User: The target is a bacterial DUF4258 domain-containing protein.

Target sequence: MKVLQQMRQAIRQQKYRISSHANDEMADDFLEAADIENIIFTGKIMRKFTHDPRGARYEVLGDTMDSRRAYAVCRLLASGTFLIITAYVEEKR

Starting minibinder: DRLRRFRRALRRIRREYAPLLDESPDPAAVWAALARTLSDKLDEAARSGLGLTPEEARELRARAAELFPRQPPSFEGIDVVFDQILAQVRRLD

Folding the sequences together gives this model.
């Protein structure tokens, strides 16, 4: 199963967590958990960081519930839980 | 919230430099550049109405000077430094 499909399945099963770090960033960009979920359901993996000893990280760019473009960065934990480690609205060029 | 724009600027700096620490053949040079960029942002924020007083900028600069030498120039180290600086900024507000 592709990693993006695994993320979407984890969202459907509520097997994901949002870190304290990500919650702080989300507050400053007016993002809620529903926005993170929609980013994963609508988005694409834009970057993969494979050299982290804690496991690969995936940067997903997608849409919030109010149609802003935003990134969610997450890690697949060994437990099968996805951890959202940061999220923020895309900056305009 | 007088410091929201300053916190967003700090998060932008972290996002810009974190991949460079993983990818660069000379992460110590990236770390030094990051420290200078943060110092410059503190000076700018104290002058320009990003909401920081000169005394708050001095306190944050002192905190950064304490934190940067104690962390490795890595993806993990930047998070430790910036999480603690951002926590201090939230206490100012």
């Amino acid at each position: 199963m592709k990693v993006l499909q695994q993320m979407r399945q984890a969202i459907r099963q509520q097997k994901y967590r949002i870190s304290s770090h990500a919650n702080d960033e989300m507050a400053d960009d007016f993002l809620e958990a529903a926005d993170i979920e929609n980013i994963i359901f609508t988005g694409k993996i834009m970057r993969k960081f494979t050299h982290d000893p804690r496991g690969a990280r995936y940067e997903v760019l997608g849409d919030t519930m109010d149609s802003r473009r935003a990134y969610a960065v997450c890690r697949l934990l060994a437990s099968g839980t996805f951890l959202i480690i940061t999220a923020y609205v895309e900056e305009k060029r | 919230d007088r410091l929201r724009r300053f916190r967003r600027a700090l998060r932008r700096i972290r996002r810009e430099y974190a991949p460079l620490l993983d990818e660069s053949p000379d992460p110590a040079a990236v770390w030094a550049a990051l420290a200078r960029t943060l110092s410059d942002k503190l000076d700018e924020a104290a002058r320009s109405g990003l909401g920081l007083t000169p005394e708050e900028a001095r306190e944050l600069r002192a905190r950064a000077a304490e934190l940067f030498p104690r962390q490795p120039p890595s993806f993990e180290g930047i998070d430790v430094v910036f999480d603690q600086i951002l926590a201090q900024v939230r206490r100012l507000d």

All structures and outcomes discussed here are computed predictions, not experimental measurements.

Should the binder substitution E76D go forward into affinity maturation?

Model: It is optional; predicted binding seems unaffected. Glu76, in the binder's fourth helix, forms a salt bridge with the target's Arg54 but lies near the like-charged target Asp52. The shorter aspartate keeps the bridge, rests against Arg54 and avoids that close approach, while binder Phe75 gains contact with target Ile85. These shifts bring no clear advantage, so the starting design remains the running best.

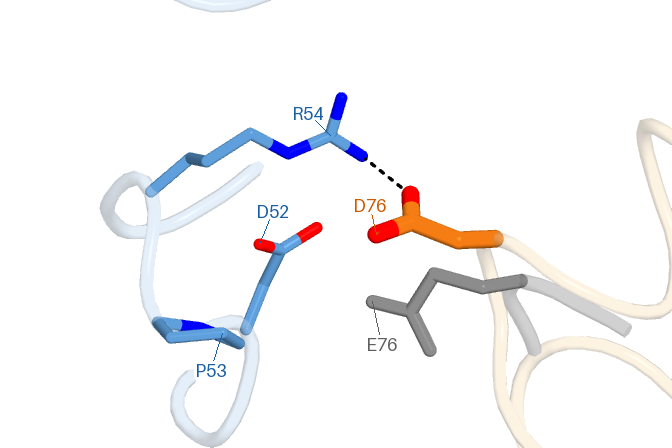
E76D beside target Asp52, Pro53 and Arg54, with the old side chain gray, the new one orange and target residues blue. These views use one predicted model apiece and draw its polar contacts as dashes; the text goes by what most predictions agree on, which may be fewer bonds.

User: Should I expect R15K with E23L to leave binding intact, or change it?

Model: Expect a change for the worse. On the binder's first helix, Arg15 lies against target Tyr88 and Glu23 pairs with target Arg47. The variant has no reliable placement on the target. Leucine cannot form a salt bridge and lysine lacks arginine's flat packing surface, so either could be responsible.

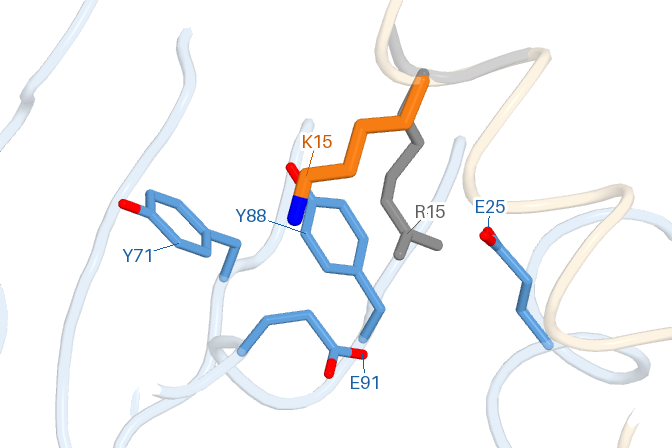
R15K overlaid on the earlier design's pose, with target Glu25, Tyr71, Tyr88 and Glu91.

User: Does the binder bind better with R11E?

Model: No, it is predicted to bind worse. Arg11, in the binder's first helix, lies along target Glu25 and forms a salt bridge with target Asp28. No dependable pose emerges with glutamate, which would plausibly be repelled by both acids.

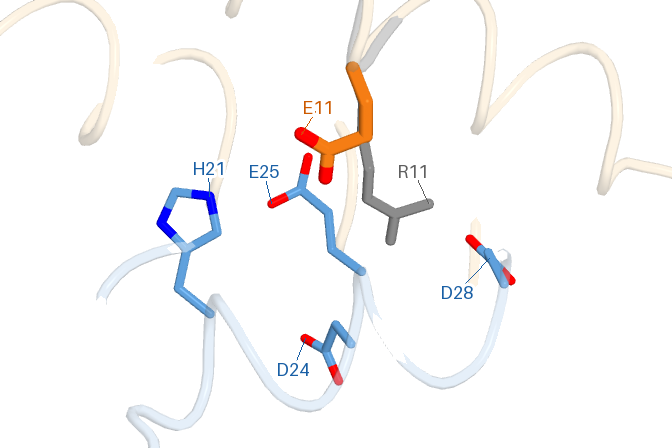
R11E overlaid on the earlier design's pose, with target His21, Asp24, Glu25 and Asp28.

User: Is R11K an upgrade?

Model: No, a predicted downgrade. Lysine keeps the positive charge, yet the binder's placement is again uncertain. Charge alone therefore seems insufficient: arginine's reach and broad guanidinium group may be needed to lie against target Glu25 while engaging Asp28.

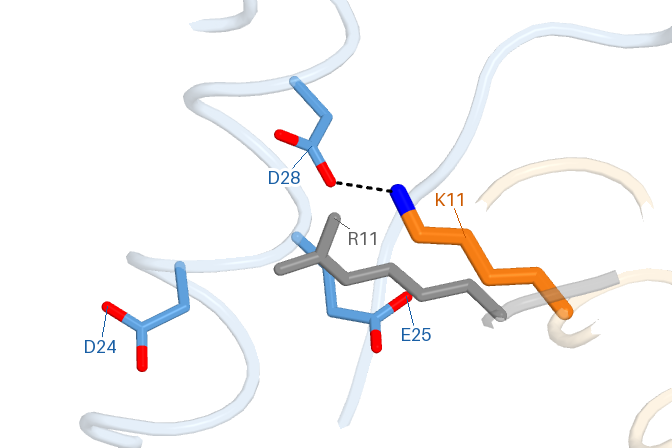
R11K with target Asp24, Glu25 and Asp28.

User: Should R4H and R90Q go into affinity maturation together?

Model: No; the pair seems to undermine predicted binding. Arg4, in the binder's first helix, hydrogen-bonds to the backbone of target Asp28 and leans on target Phe30. Arg90, in its fourth helix, pairs with the charge of that same aspartate. The variant finds no convincing pose. Both replacements are shorter and largely uncharged, but this round cannot separate their effects.

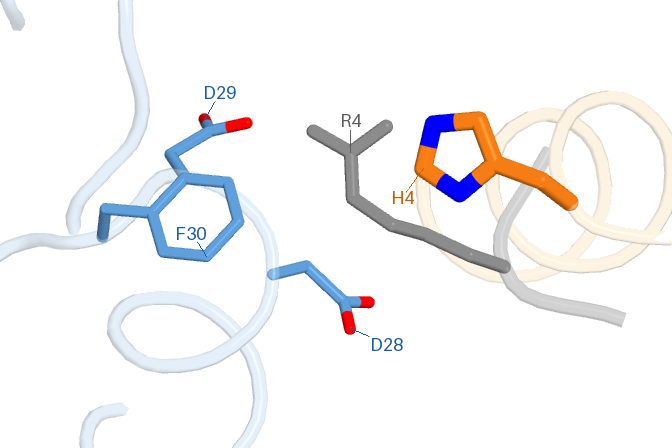
R4H with target Asp28, Asp29 and Phe30.

User: Would R12W leave binding intact, or change it?

Model: It is predicted to change it for the worse. Arg12, in the binder's first helix, both touches target Glu91 and forms a salt bridge with it. With tryptophan the complex is poorly defined, perhaps because a bulky neutral ring cannot replace that charge pairing.

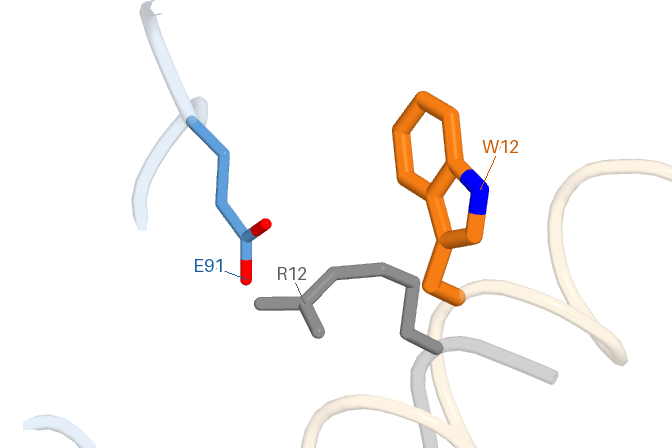
R12W with target Glu91.

User: Does the binder do better with R12I and E23I?

Model: No, modelled binding is worse. Isoleucine can preserve neither binder Arg12's bridge to target Glu91 nor binder Glu23's bridge to target Arg47, and no trustworthy pose remains. Its branching near the backbone may also suit the first helix poorly. Neither substitution can be singled out.

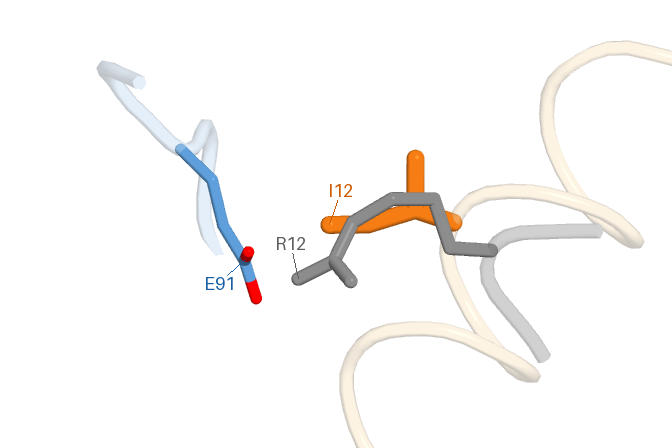
R12I with target Glu91.

User: Is R7N with R14G an upgrade?

Model: No, the pair is a computed downgrade. In the binder's first helix, Arg7 pairs with target Asp28, while Arg14 rests on target His21 and hydrogen-bonds to it. The variant cannot be placed with any certainty. Lost charge, lost contacts and glycine's tendency to loosen helices are all possible causes.

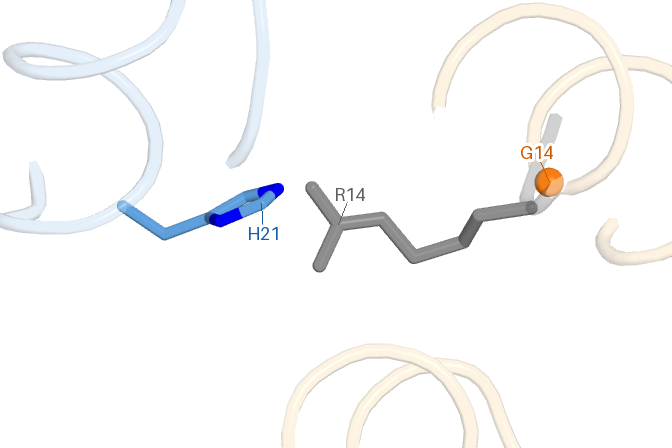
R14G with target His21.

User: Does E23P belong in affinity maturation?

Model: No; it is predicted to undermine binding. Proline removes the binder's salt bridge to target Arg47 and may distort the end of the first helix, and the docking becomes uncertain. Every variant so far that drops Glu23 fares worse, which suggests the bridge matters, although the others also carry a second substitution.

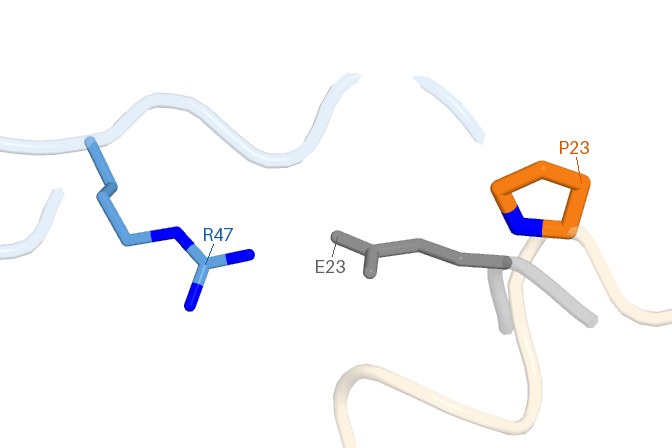
E23P overlaid on the earlier design's pose, with target Arg47.

User: Should I expect R90H to preserve binding, or change it?

Model: Expect it to weaken binding. Binder Arg90 reaches from the fourth helix to target Asp28, whereas the histidine variant has no well-defined pose. Histidine is probably too short and too seldom charged to sustain that salt bridge. The starting design is still the running best.

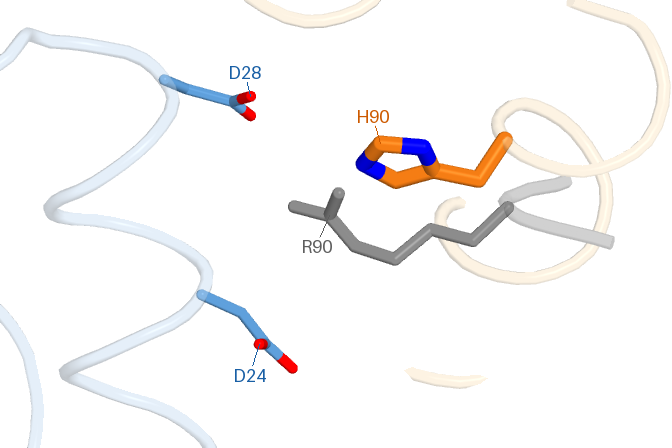
R90H with target Asp24 and Asp28.

User: Does the binder bind better with F75L?

Model: Yes, far better in the prediction. Phe75, in the binder's fourth helix, rests against target Arg57; leucine instead settles against target Phe49 and Asp52. Binder Asp22 also changes partners, giving up its salt bridge with Arg57 to touch Phe49 and hydrogen-bond to the backbone of target Thr50 and His51. The smaller side chain may let both helices seat more snugly on this part of the target. F75L joins the running best.

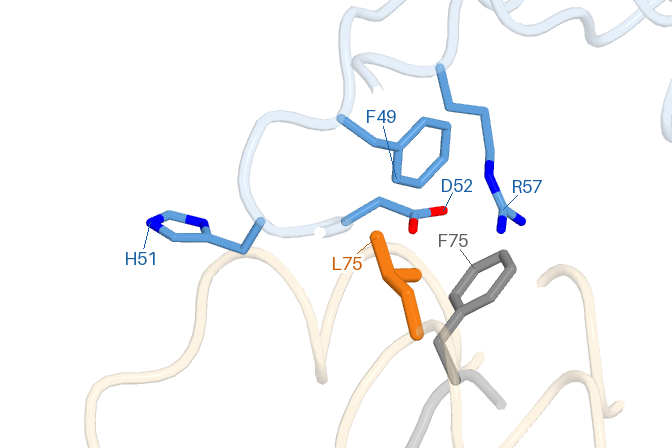
F75L with target Phe49, His51, Asp52 and Arg57.

User: Is adding R11P an upgrade?

Model: No, a large predicted downgrade. The binder loses the arginine that engages target Glu25 and Asp28, and no credible pose results. Proline probably also disrupts the middle of the first helix. With glutamate and lysine losing too, this position appears to need arginine specifically.

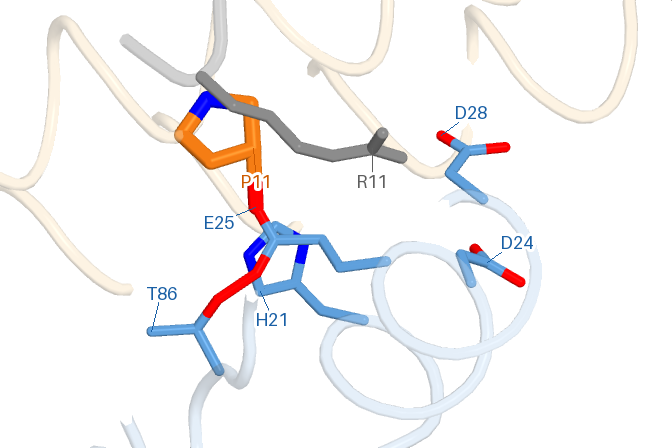
R11P with target His21, Asp24, Glu25, Asp28 and Thr86.

User: Should D83E go into affinity maturation?

Model: No; it seems to undermine modelled binding severely. Asp83, in the binder's fourth helix, only grazes target His21, yet glutamate leaves the binder without a reliable placement. The extra length might crowd the interface, but so light a contact does not explain the size of the loss.

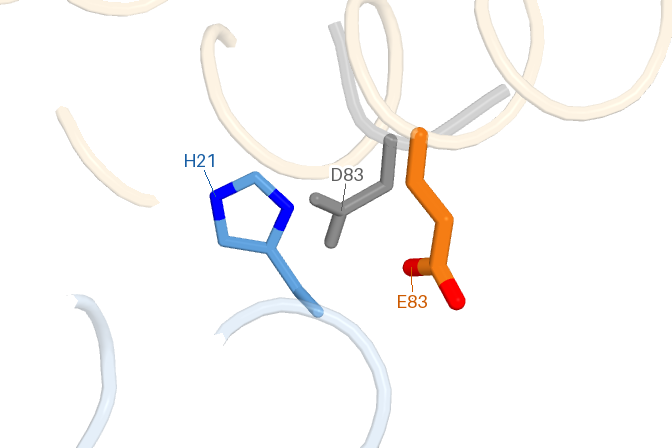
D83E overlaid on the earlier design's pose, with target His21.

User: Would L75M leave binding intact, or change it?

Model: Predicted binding changes greatly for the worse. Methionine keeps binder Leu75's contacts with target Phe49 and Asp52 and adds target Arg57, so the contacts alone do not account for the drop. Since leucine outperforms both phenylalanine and methionine, its compact, branched shape may fit better than a large ring or a flexible chain.

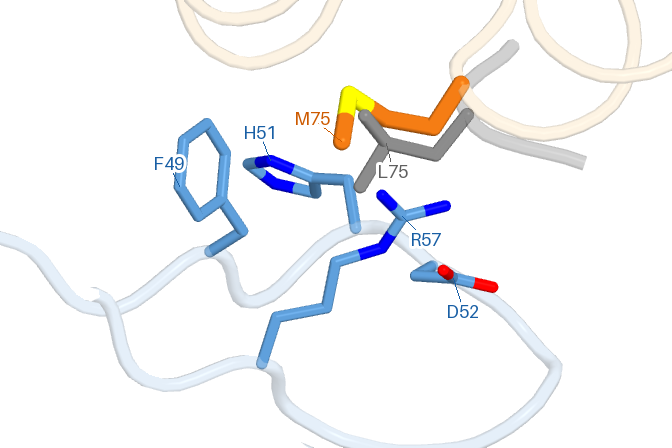
L75M with target Phe49, His51, Asp52 and Arg57.

User: Does the binder bind better with E76Y?

Model: Yes, it is predicted to bind better. In the running best, binder Glu76 lies against target Arg54 without the salt bridge it has in the starting design. Tyrosine keeps that contact, and its ring may give the arginine a broader surface to rest on. Over in the first helix, binder Arg14 gains a salt bridge with target Glu25, which could also contribute. The running best now carries F75L and E76Y.

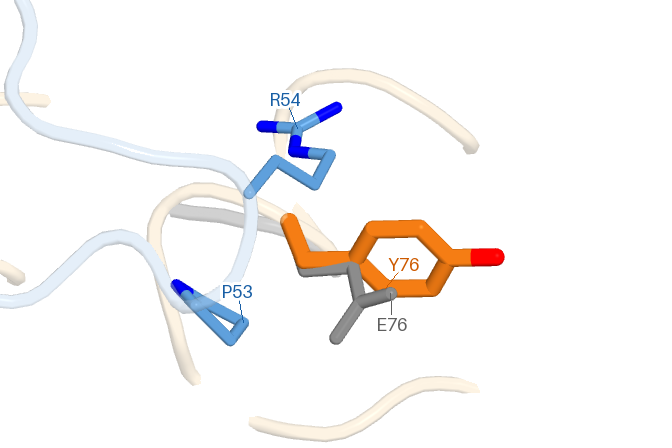
E76Y with target Pro53 and Arg54.

User: Is P19E with Y76E an upgrade?

Model: No, a modelled downgrade. Pro19, in the binder's first helix, sits against the target's strand residues Arg47 and Phe49. Glutamate keeps those contacts and adds a salt bridge to Arg47, while binder position 76 still touches target Arg54. Undoing the favorable tyrosine substitution could explain the loss, so the effect of P19E alone remains unclear.

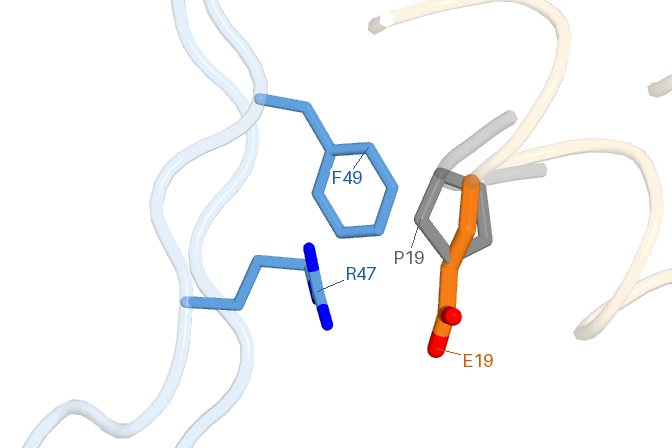
P19E with target Arg47 and Phe49.

User: Should E56D be included in affinity maturation?

Model: No; it is predicted to undermine binding badly. Glu56, in the binder's third helix, has no lasting contact with the target, yet the variant's docking is uncertain. The interface offers no explanation. Aspartate favors helices less than glutamate does, so an effect on the binder's own fold is possible.

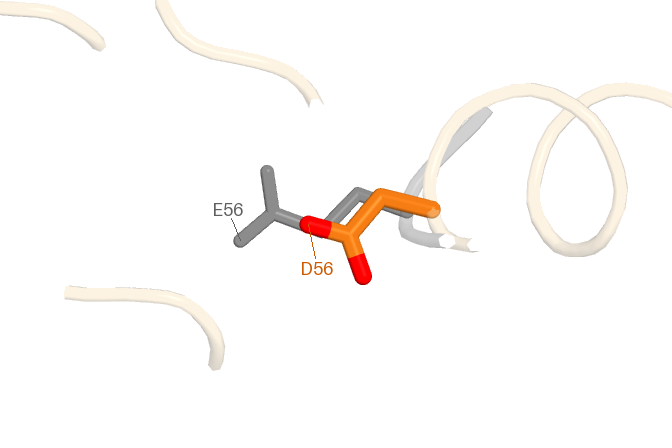
E56D overlaid on the earlier design's pose, with no target residue near enough to draw.

User: Should I expect D22L to leave binding intact, or change it?

Model: Expect a large change for the worse. Asp22, in the binder's first helix, touches target Phe49 and hydrogen-bonds to the backbone of target Thr50 and His51, as well as to the His51 side chain. Its own backbone also bonds to His51. The leucine variant has no dependable pose, probably because a hydrocarbon side chain cannot satisfy these polar partners.

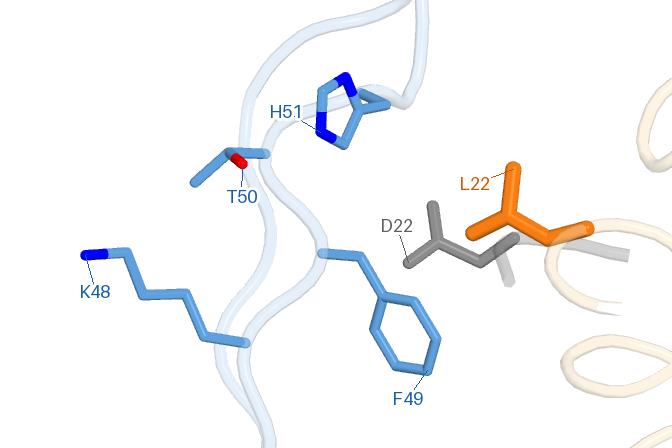
D22L with target Lys48, Phe49, Thr50 and His51.

User: Does the binder bind better with R14K and A18S?

Model: Yes, computed binding is better. Both sit in the binder's first helix. Lys14 gives up Arg14's salt bridge to target Glu25 and makes no persistent target contact, while binder Arg15 takes up the pairing with Glu25. Ser18, like the alanine it replaces, merely brushes target Phe49. Arg15 may be the better-placed partner for Glu25, but neither substitution can be credited alone. Both join the running best.

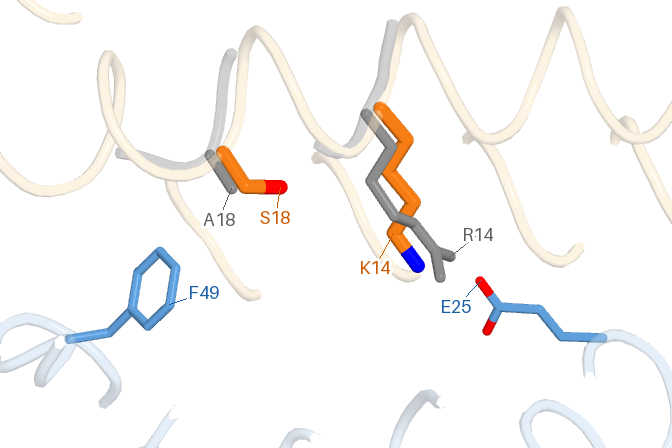
R14K and A18S with target Glu25 and Phe49.

User: Which design is best overall?

Model: The one carrying R14K, A18S, F75L and E76Y. It is predicted to bind far better than the starting design, with a well-defined modelled interface.

Final sequence: DRLRRFRRALRRIKREYSPLLDESPDPAAVWAALARTLSDKLDEAARSGLGLTPEEARELRARAAELFPRQPPSLYGIDVVFDQILAQVRRLD

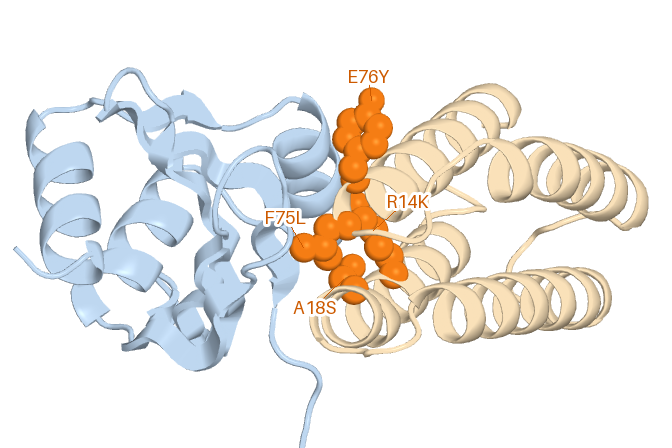
The whole final complex, with the target pale blue, the binder pale orange and side chains that differ from the start as orange spheres.

User: What does this target want from a binder?

Model: The predictions favor arginines facing the target's acidic helix. Binder Arg4, Arg7, Arg11 and Arg90 converge on target Asp28, with Arg90 also reaching target Asp24. Binder Arg8 pairs with target Asp29, binder Arg12 with target Glu91, and binder Arg15 with target Glu25 and Glu91. Single substitutions support arginine at positions 11, 12 and 90, and at 11 even lysine falls short. The case for the others rests on contacts or paired substitutions, while position 14 can take lysine, at least alongside Ser18.

Along the target's strands and adjoining loop, the predictions favor close fit and specific polar partners. Binder Leu75 brings the largest gain and ends up against target Phe49, Asp52 and Arg57. Binder Tyr76 is preferred over glutamate beside target Arg54. Binder Asp22 supplies hydrogen bonds to the target backbone, and binder Pro19 and Glu23 meet target Arg47 through packing and charge, respectively. Binder Asp79 also pairs with target Arg54 and Arg57, though no round tests it.

The predictions disfavor hydrophobic replacements for the binder's charged residues at 12, 22 and 23, proline at 11 or 23, and methionine or phenylalanine at 75. They also argue against assuming that a conservative substitution is harmless: D83E and E56D both cost a great deal of predicted binding at positions with little or no target contact.